A nanobody against an Actinomycetes restriction endonuclease

The site on this restriction endonuclease from Actinomycetes poses a mixed chemical problem. Its helices present tryptophan, leucine and methionine side chains, with arginines and acidic residues close by. A nanobody has to cover the hydrophobic surface while leaving the charges either paired or in water.

Target sequence: MAQVDPSVRPASLRDVECLWLTAMTESADCVYFSLAGYAEEARARADQLRVPLFVLDLTGTPQPVNAMADALDAGDA

Starting nanobody: QVQLVESGGGSVQAGGSLRLSCAASGRTDSTIFMAWFRQAPGKERENVAVIVWSDGFAYYAESVKGRFTISRDNAKNTVYLQMNSLKPEDTAVYYCAAFDPNRGPSYRPRDLFYWGQGTQVTVSS

Backbone model:
């Protein structure tokens, strides 16, 4: 389950929790992509929930923001 | 080790109410969510409601919004599901669940859930 959040505001705690719950319902992996980044509590919750977080740069290229995303990126490289 | 014991299930007529309880022994501060799931005959198990343990914030499936309320008693390590305006389609086995990132090292979140044994809820017309 991949979420691409086009919002101009940082992803919130509730945004991360909602994505994770949706993914659990669908038995899917969960990845979050944000244009505006993540609130501090959202990032902390994502670490607890094992959610990789990315920020899209100006070219649309995902840049990892947390350890789970770093591990995904490194494993793919 | 978290153990979850559900109670409060039973039979009720449509329009009635039931309150489920789930006692969570062994729960620690690392538990992020507690939740209720249900599974009707011939269907896949689905989430009904989730409560964030730290702040009490709740999420609900669309099919139960306005009718069901999840709540917790932090001191008793117990979560409740108040089910009002029950419908025959609410008939299912209801399972209590707890999500804890310390359950193990798995990268798969589903491996970090504890589950209760389930309690039957039957709503007749």
């Amino acid at each position: 389950m991949a979420q691409v959040d086009p919002s101009v505001r940082p992803a919130s705690l509730r945004d991360v929790e909602c994505l994770w719950l949706t993914a659990m319902t669908e038995s899917a992996d969960c990845v979050y992509f944000s244009l505006a980044g993540y609130a501090e509590e959202a990032r902390a919750r994502a670490d607890q929930l094992r959610v990789p977080l990315f920020v899209l740069d100006l070219t649309g290229t995902p840049q990892p923001v947390n350890a789970m995303a770093d591990a995904l990126d490194a494993g793919d490289a | 080790q978290v153990q979850l014991v559900e109670s409060g299930g039973g039979s009720v007529q449509a329009g009635g109410s039931l309150r489920l309880s789930c006692a969570a022994s062994g729960r620690t501060d690392s538990t992020i969510f507690m939740a209720w799931f249900r599974q009707a005959p011939g269907k896949e198990r689905e989430n009904v409601a989730v409560i964030v343990w730290s702040d009490g914030f709740a999420y609900y499936a669309e099919s139960v919004k306005g009718r069901f309320t999840i709540s917790r008693d932090n001191a008793k390590n117990t979560v409740y599901l108040q089910m009002n305006s029950l419908k025959p389609e609410d008939t299912a086995v209801y399972y209590c669940a707890a999500f804890d990132p310390n359950r193990g090292p798995s990268y798969r979140p589903r491996d970090l859930f504890y589950w209760g044994q389930g309690t039957q809820v039957t709503v007749s017309s």

Every structure and outcome here is computed by prediction, and no binding has been measured. Numbering runs sequentially along each chain and follows no antibody scheme.

At the outset, the nanobody's CDR1 lies against target Glu17, Trp20, Arg45, Gln48 and Leu49. CDR2 follows the target helix from Arg14 to Leu21, while CDR3 covers Trp20 and Met24 and gathers around Arg50. Each step makes one or more swaps in the working design, the best nanobody so far.

Step 1. Methionine in place of Phe33, in CDR1, scores above the starting design. Like the ring it replaces, methionine touches target Glu17, Trp20 and Leu49, so the differences in contact lie elsewhere. Binder Ile32 leaves target Arg45 for Leu49, and framework residues Phe37 and Asn47 reach target Met24. A flexible side chain may let the surfaces settle together more closely. Met33 is kept.

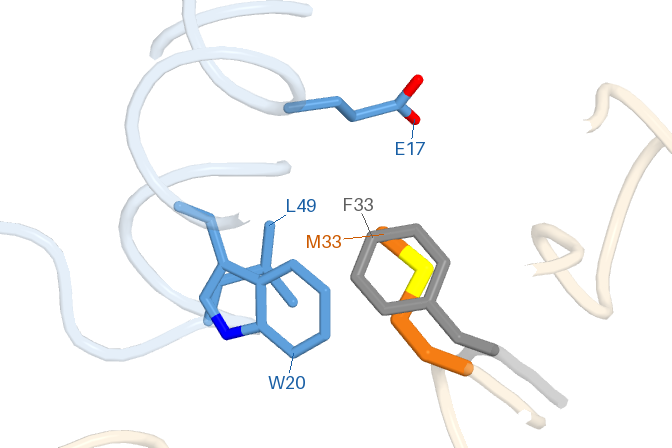
Methionine (orange) in place of Phe33 (gray), with target Glu17, Trp20 and Leu49 in blue. Dashes in these pictures mark polar contacts in a single prediction; the text counts only contacts that most of the models share.

Step 2. Threonine in place of Tyr59, in CDR2, is predicted to stabilize the complex. Tyrosine hydrogen-bonds to target Glu17 and lies against it and Leu21, whereas threonine keeps only Leu21. Binder Ser54 also loses a hydrogen bond to target Arg45, but binder Phe57 gains target Cys18 and Leu21, and binder Tyr107 gains Ala67. Removing the bulky ring plausibly gives Phe57 room to seat on the helix, outweighing the losses. Thr59 joins the working design.

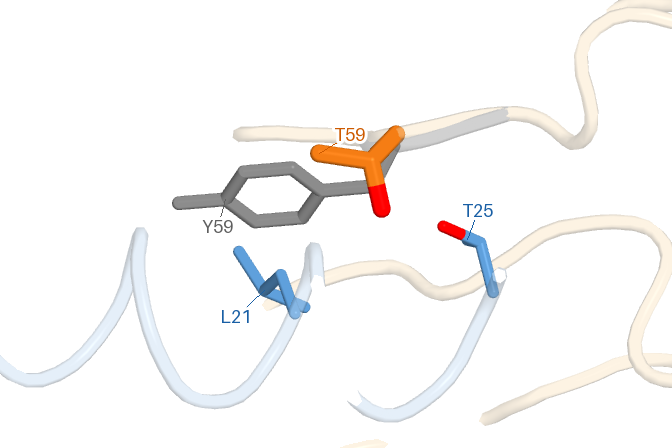
Threonine in place of Tyr59 near target Leu21 and Thr25, with the old binder laid onto the new pose.

Step 3. Lysine in place of Pro101, in CDR3, scores far below the working design. Proline rests against target Gln48 and makes a backbone hydrogen bond to Arg50. The variant cannot be placed reliably on the target, so there are no new contacts to read. Proline's rigidity may hold the loop in the shape this surface needs, and it stays.

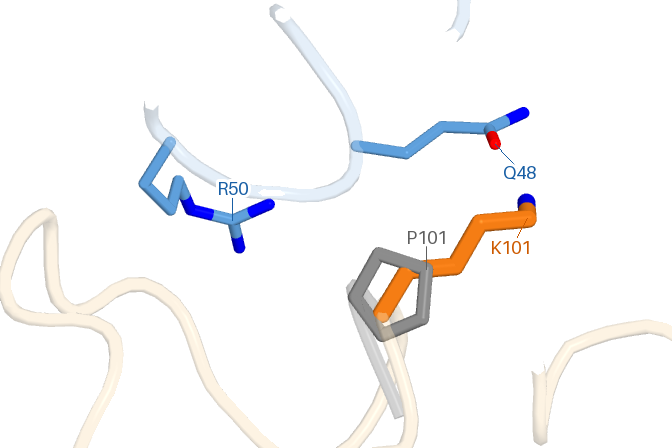
Lysine in place of Pro101, with target Gln48 and Arg50.

Step 4. With aspartate in place of Ser106, in CDR3, the nanobody scores below the working design. The backbone hydrogen bond to target Arg50 survives, but the new carboxylate forms no salt bridge with it. Next door, binder Tyr107 loses target Ala67 and Ala71, which suggests that the swap disturbs this stretch of loop. Serine is retained.

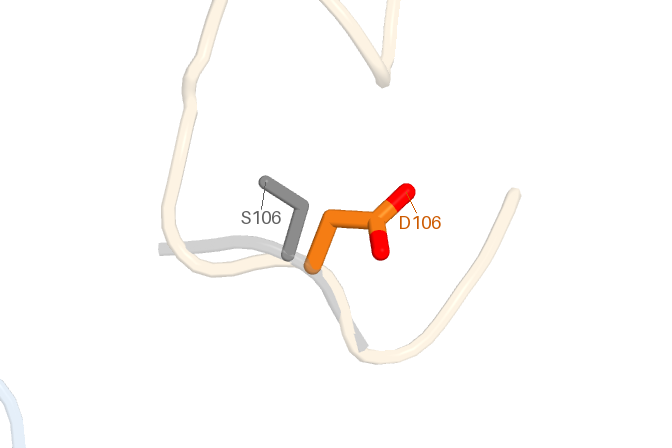
Aspartate in place of Ser106, with no target residue near enough to draw.

Step 5. Glutamate in place of Asp55, in CDR2, is predicted to destabilize the complex severely. Aspartate forms a salt bridge with target Arg14, while the longer glutamate ends up near target Glu17, a like charge. Binder Asn47, Phe57 and Tyr107 also lose target Met24, Leu21 and Ala67, respectively. One extra methylene apparently trades attraction for repulsion, and the swap is dropped.

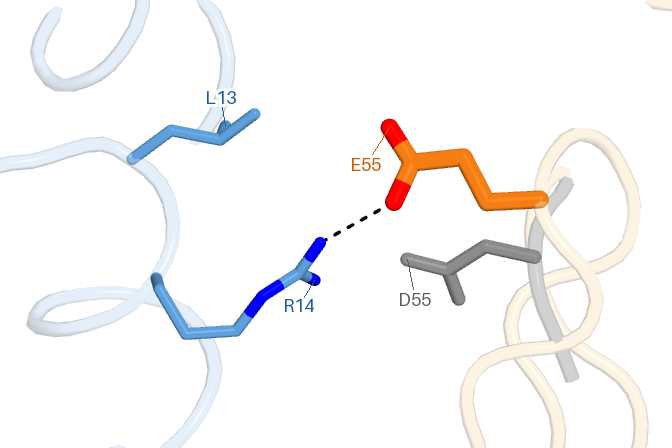
Glutamate in place of Asp55, with target Leu13 and Arg14.

Step 6. Isoleucine in place of Phe99, in CDR3, scores far below the working design. The phenyl ring spans target Trp20 and Leu49, but isoleucine reaches only Trp20. Binder Leu112 picks up Leu49, evidently without making good the loss. The shorter, branched side chain probably cannot fill the space between these target residues, so Phe99 remains.

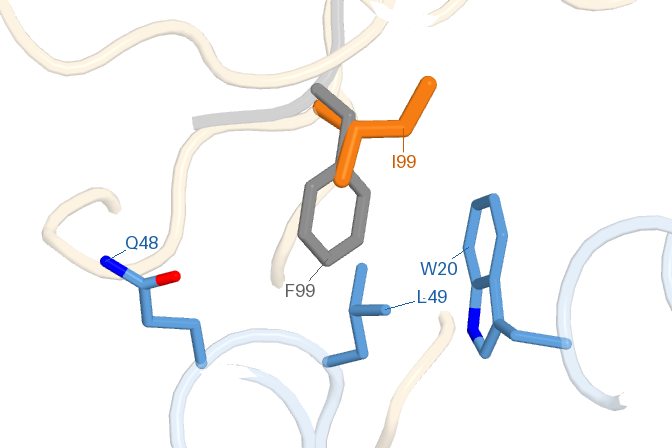
Isoleucine in place of Phe99, with target Trp20, Gln48 and Leu49.

Step 7. Glutamine in place of Phe57, in CDR2, is predicted to destabilize the complex greatly. Phenylalanine lies across target Arg14, Cys18 and Leu21, and with glutamine no trustworthy arrangement of the two proteins emerges. A flexible polar amide is presumably a poor substitute for a flat hydrophobic face on this helix. The working design is unchanged.

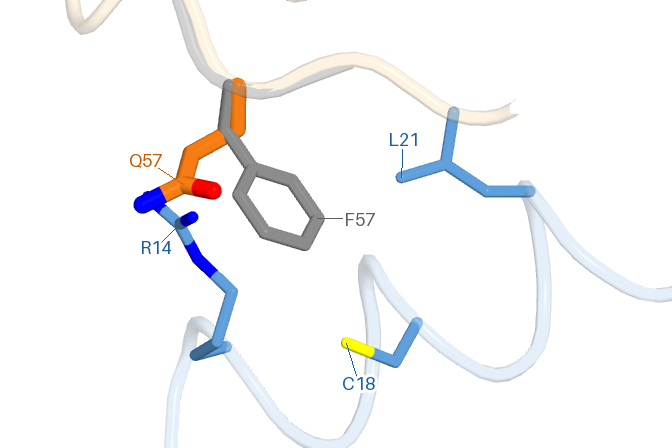
Glutamine in place of Phe57, with the variant laid onto the earlier design's pose beside target Arg14, Cys18 and Leu21.

Step 8. Tryptophan in place of Phe57 scores below the working design. The indole keeps target Arg14, Cys18 and Leu21 and adds Glu17, while binder Tyr107 loses target Ala67. Aromatic character seems to preserve much of the fit, since the penalty is milder than with glutamine, but the larger ring may shift the nanobody. Phe57 is kept.

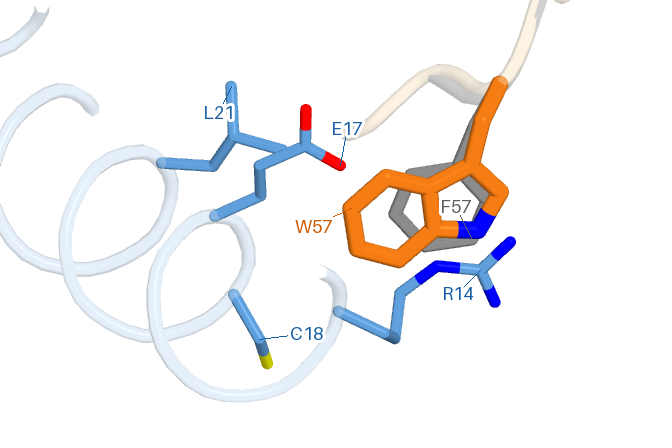
Tryptophan in place of Phe57, with target Arg14, Glu17, Cys18 and Leu21.

Step 9. With leucine in place of Phe99, the variant scores far below the working design. Leucine holds target Trp20 and lets go of Leu49, just as isoleucine does, and binder Tyr107 slips off target Ala67. Moving the branch point brings no rescue, which points to the ring's reach and flatness as the useful properties. Phenylalanine stays.

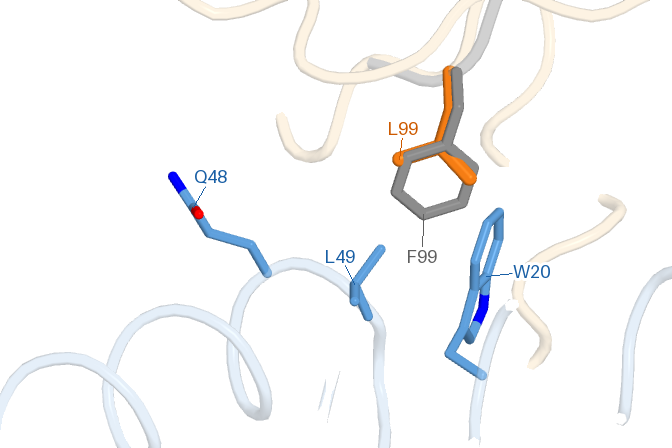
Leucine in place of Phe99, with target Trp20, Gln48 and Leu49.

Step 10. Phenylalanine in place of Pro109, in CDR3, is predicted to stabilize the complex. In the working design, this proline touches only target Arg50. The new ring keeps that contact and extends over Trp20 and Met24, while binder Phe99 gains target Gln48. Fuller burial of the hydrophobic patch is the likely benefit, and Phe109 is carried forward.

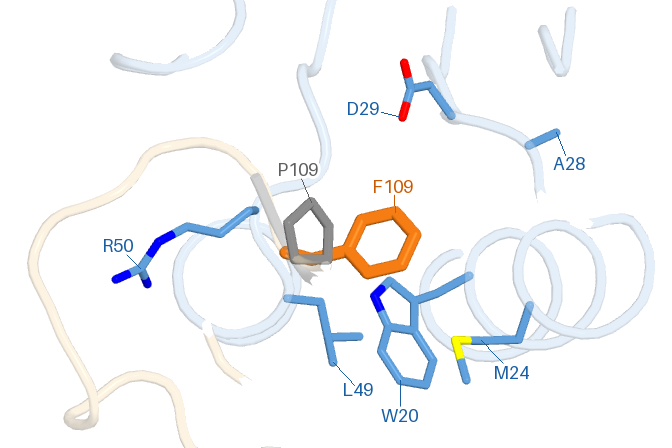
Phenylalanine in place of Pro109, with target Trp20, Met24, Ala28, Asp29, Leu49 and Arg50.

Step 11. Asparagine in place of Arg108, in CDR3, scores about level with the working design. Arginine only grazes target Arg50, and asparagine finds no lasting partner, so neither seems to contribute much to the interface. Arg108 is left as it is.

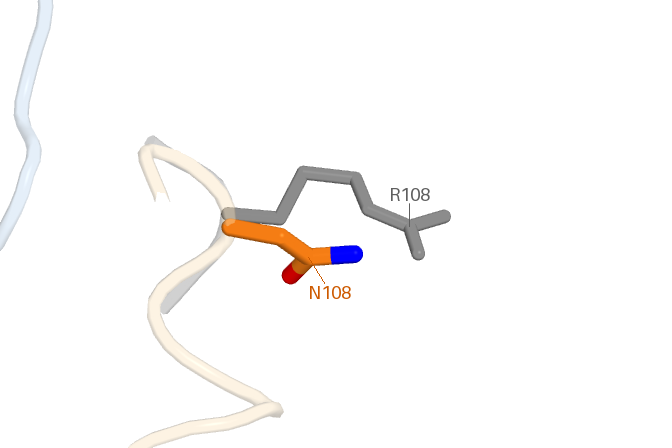
Asparagine in place of Arg108, with no target residue close enough to show.

Step 12. Tyrosine in place of Phe113, in CDR3, is predicted to destabilize the complex sharply. Phenylalanine sits on target Trp20 and Met24, whereas the variant has no dependable position on the target. The added hydroxyl may be crowded, or buried without a hydrogen-bond partner, though there are no contacts to confirm either. The swap is discarded.

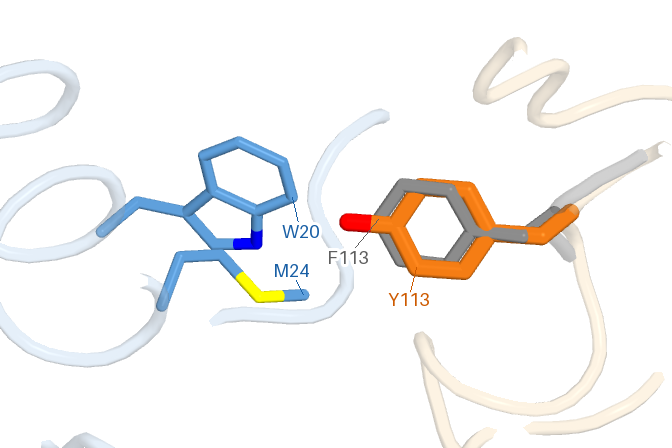
Tyrosine in place of Phe113, with target Trp20 and Met24.

Step 13. Three swaps come together: isoleucine in place of Thr31 in CDR1, leucine in place of Thr59 in CDR2, and aspartate in place of Pro105 in CDR3. The combination scores above the working design. Binder position 31 has no persistent target contact before or after, and position 105 only brushes target Arg50 in either form. Leu59 keeps target Leu21 and adds Thr22, while binder Val52 gains target Glu17. Better packing along the helix is a reasonable reading, but no swap is tested alone, so none can take the credit. All three are kept.

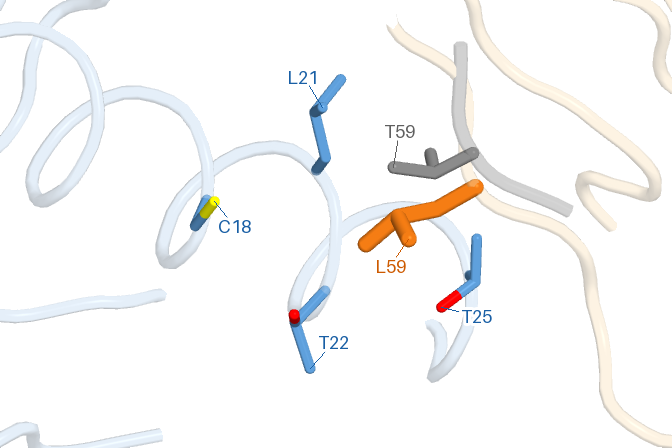
Leucine in place of Thr59, with target Cys18, Leu21, Thr22 and Thr25.

Step 14. Glutamate in place of Arg110, in CDR3, is predicted to destabilize the complex. By now the arginine forms a salt bridge with target Asp29 and a hydrogen bond to the backbone of Ala28. Glutamate gives these up and sets a negative charge beside Asp29, where repulsion probably adds to the cost. Arg110 remains.

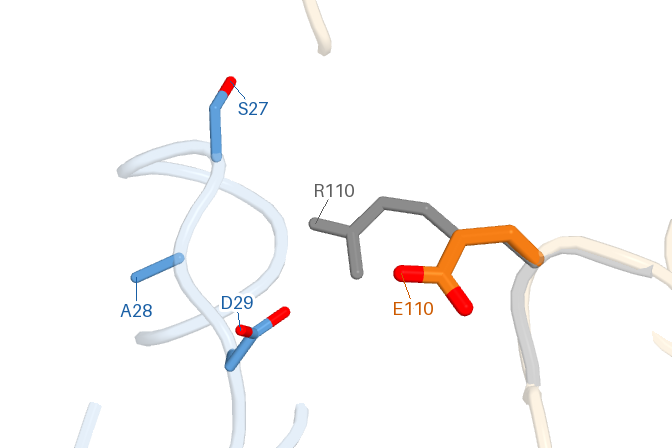
Glutamate in place of Arg110, with target Ser27, Ala28 and Asp29.

Step 15. Phenylalanine in place of Asp55, in CDR2, scores far below the working design. The ring lies against target Arg14, but the salt bridge is gone, and binder Leu59 loses target Thr22. Taken with the glutamate result, this suggests that the position needs a negative charge at aspartate's particular reach. Asp55 is retained.

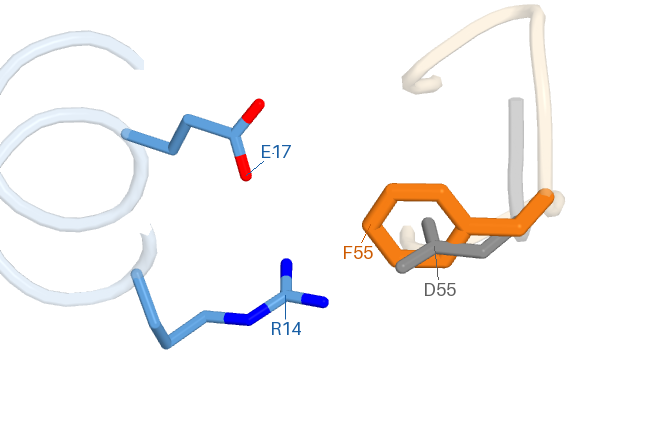
Phenylalanine in place of Asp55, with target Arg14 and Glu17.

Step 16. Serine in place of Ile32, in CDR1, is predicted to destabilize the complex markedly. Isoleucine nestles against target Gln48 and Leu49, while serine merely skims Arg50. Binder Met33, Asn47 and Leu59 also lose target Glu17, Thr25 and Thr22, respectively. Such scattered losses suggest that isoleucine helps set the seating of the whole nanobody, and it stays.

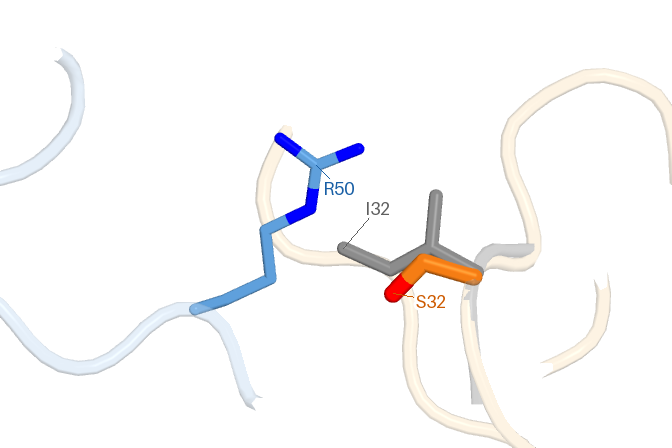
Serine in place of Ile32 near target Arg50, with the old binder laid onto the new pose.

The best design overall is the one from step 13, which carries Ile31, Met33, Leu59, Asp105 and Phe109. It scores far above the starting nanobody, and its interface is predicted with confidence.

Final nanobody: QVQLVESGGGSVQAGGSLRLSCAASGRTDSIIMMAWFRQAPGKERENVAVIVWSDGFALYAESVKGRFTISRDNAKNTVYLQMNSLKPEDTAVYYCAAFDPNRGDSYRFRDLFYWGQGTQVTVSS

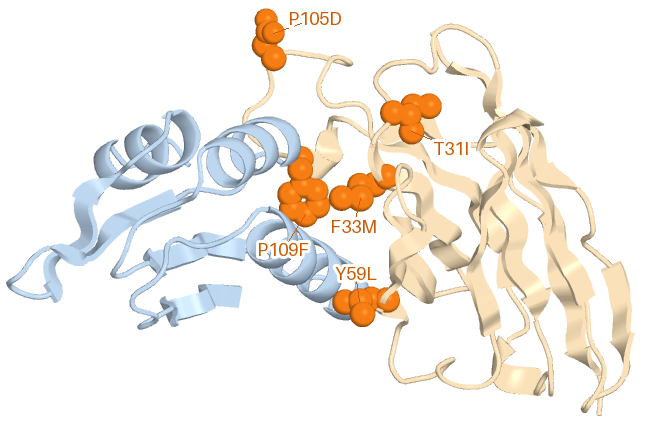
The whole final complex, with the target pale blue, the binder pale orange and the side chains that differ from the start as orange spheres.

For this target, the predictions favor close hydrophobic cover of Trp20, Met24 and Leu49, supplied by binder phenylalanines at 99, 109 and 113, with isoleucine at 32 and methionine at 33. Around target Leu21, they favor phenylalanine at binder position 57 beside something smaller than tyrosine at 59. The flanking charges are best met by binder Asp55 for target Arg14 and binder Arg110 for target Asp29. In CDR3, keeping Pro101 and Ser106 suits a loop that makes backbone hydrogen bonds to target Arg50, while position 108 looks more tolerant.

The binder changes that the predictions disfavor are small polar or aliphatic replacements that give up packing (serine at 32, leucine or isoleucine at 99), an amide or a larger ring at 57, a hydroxyl on the ring at 113, lysine at 101, an acid at 106 or 110, and a longer acid or an uncharged ring at 55.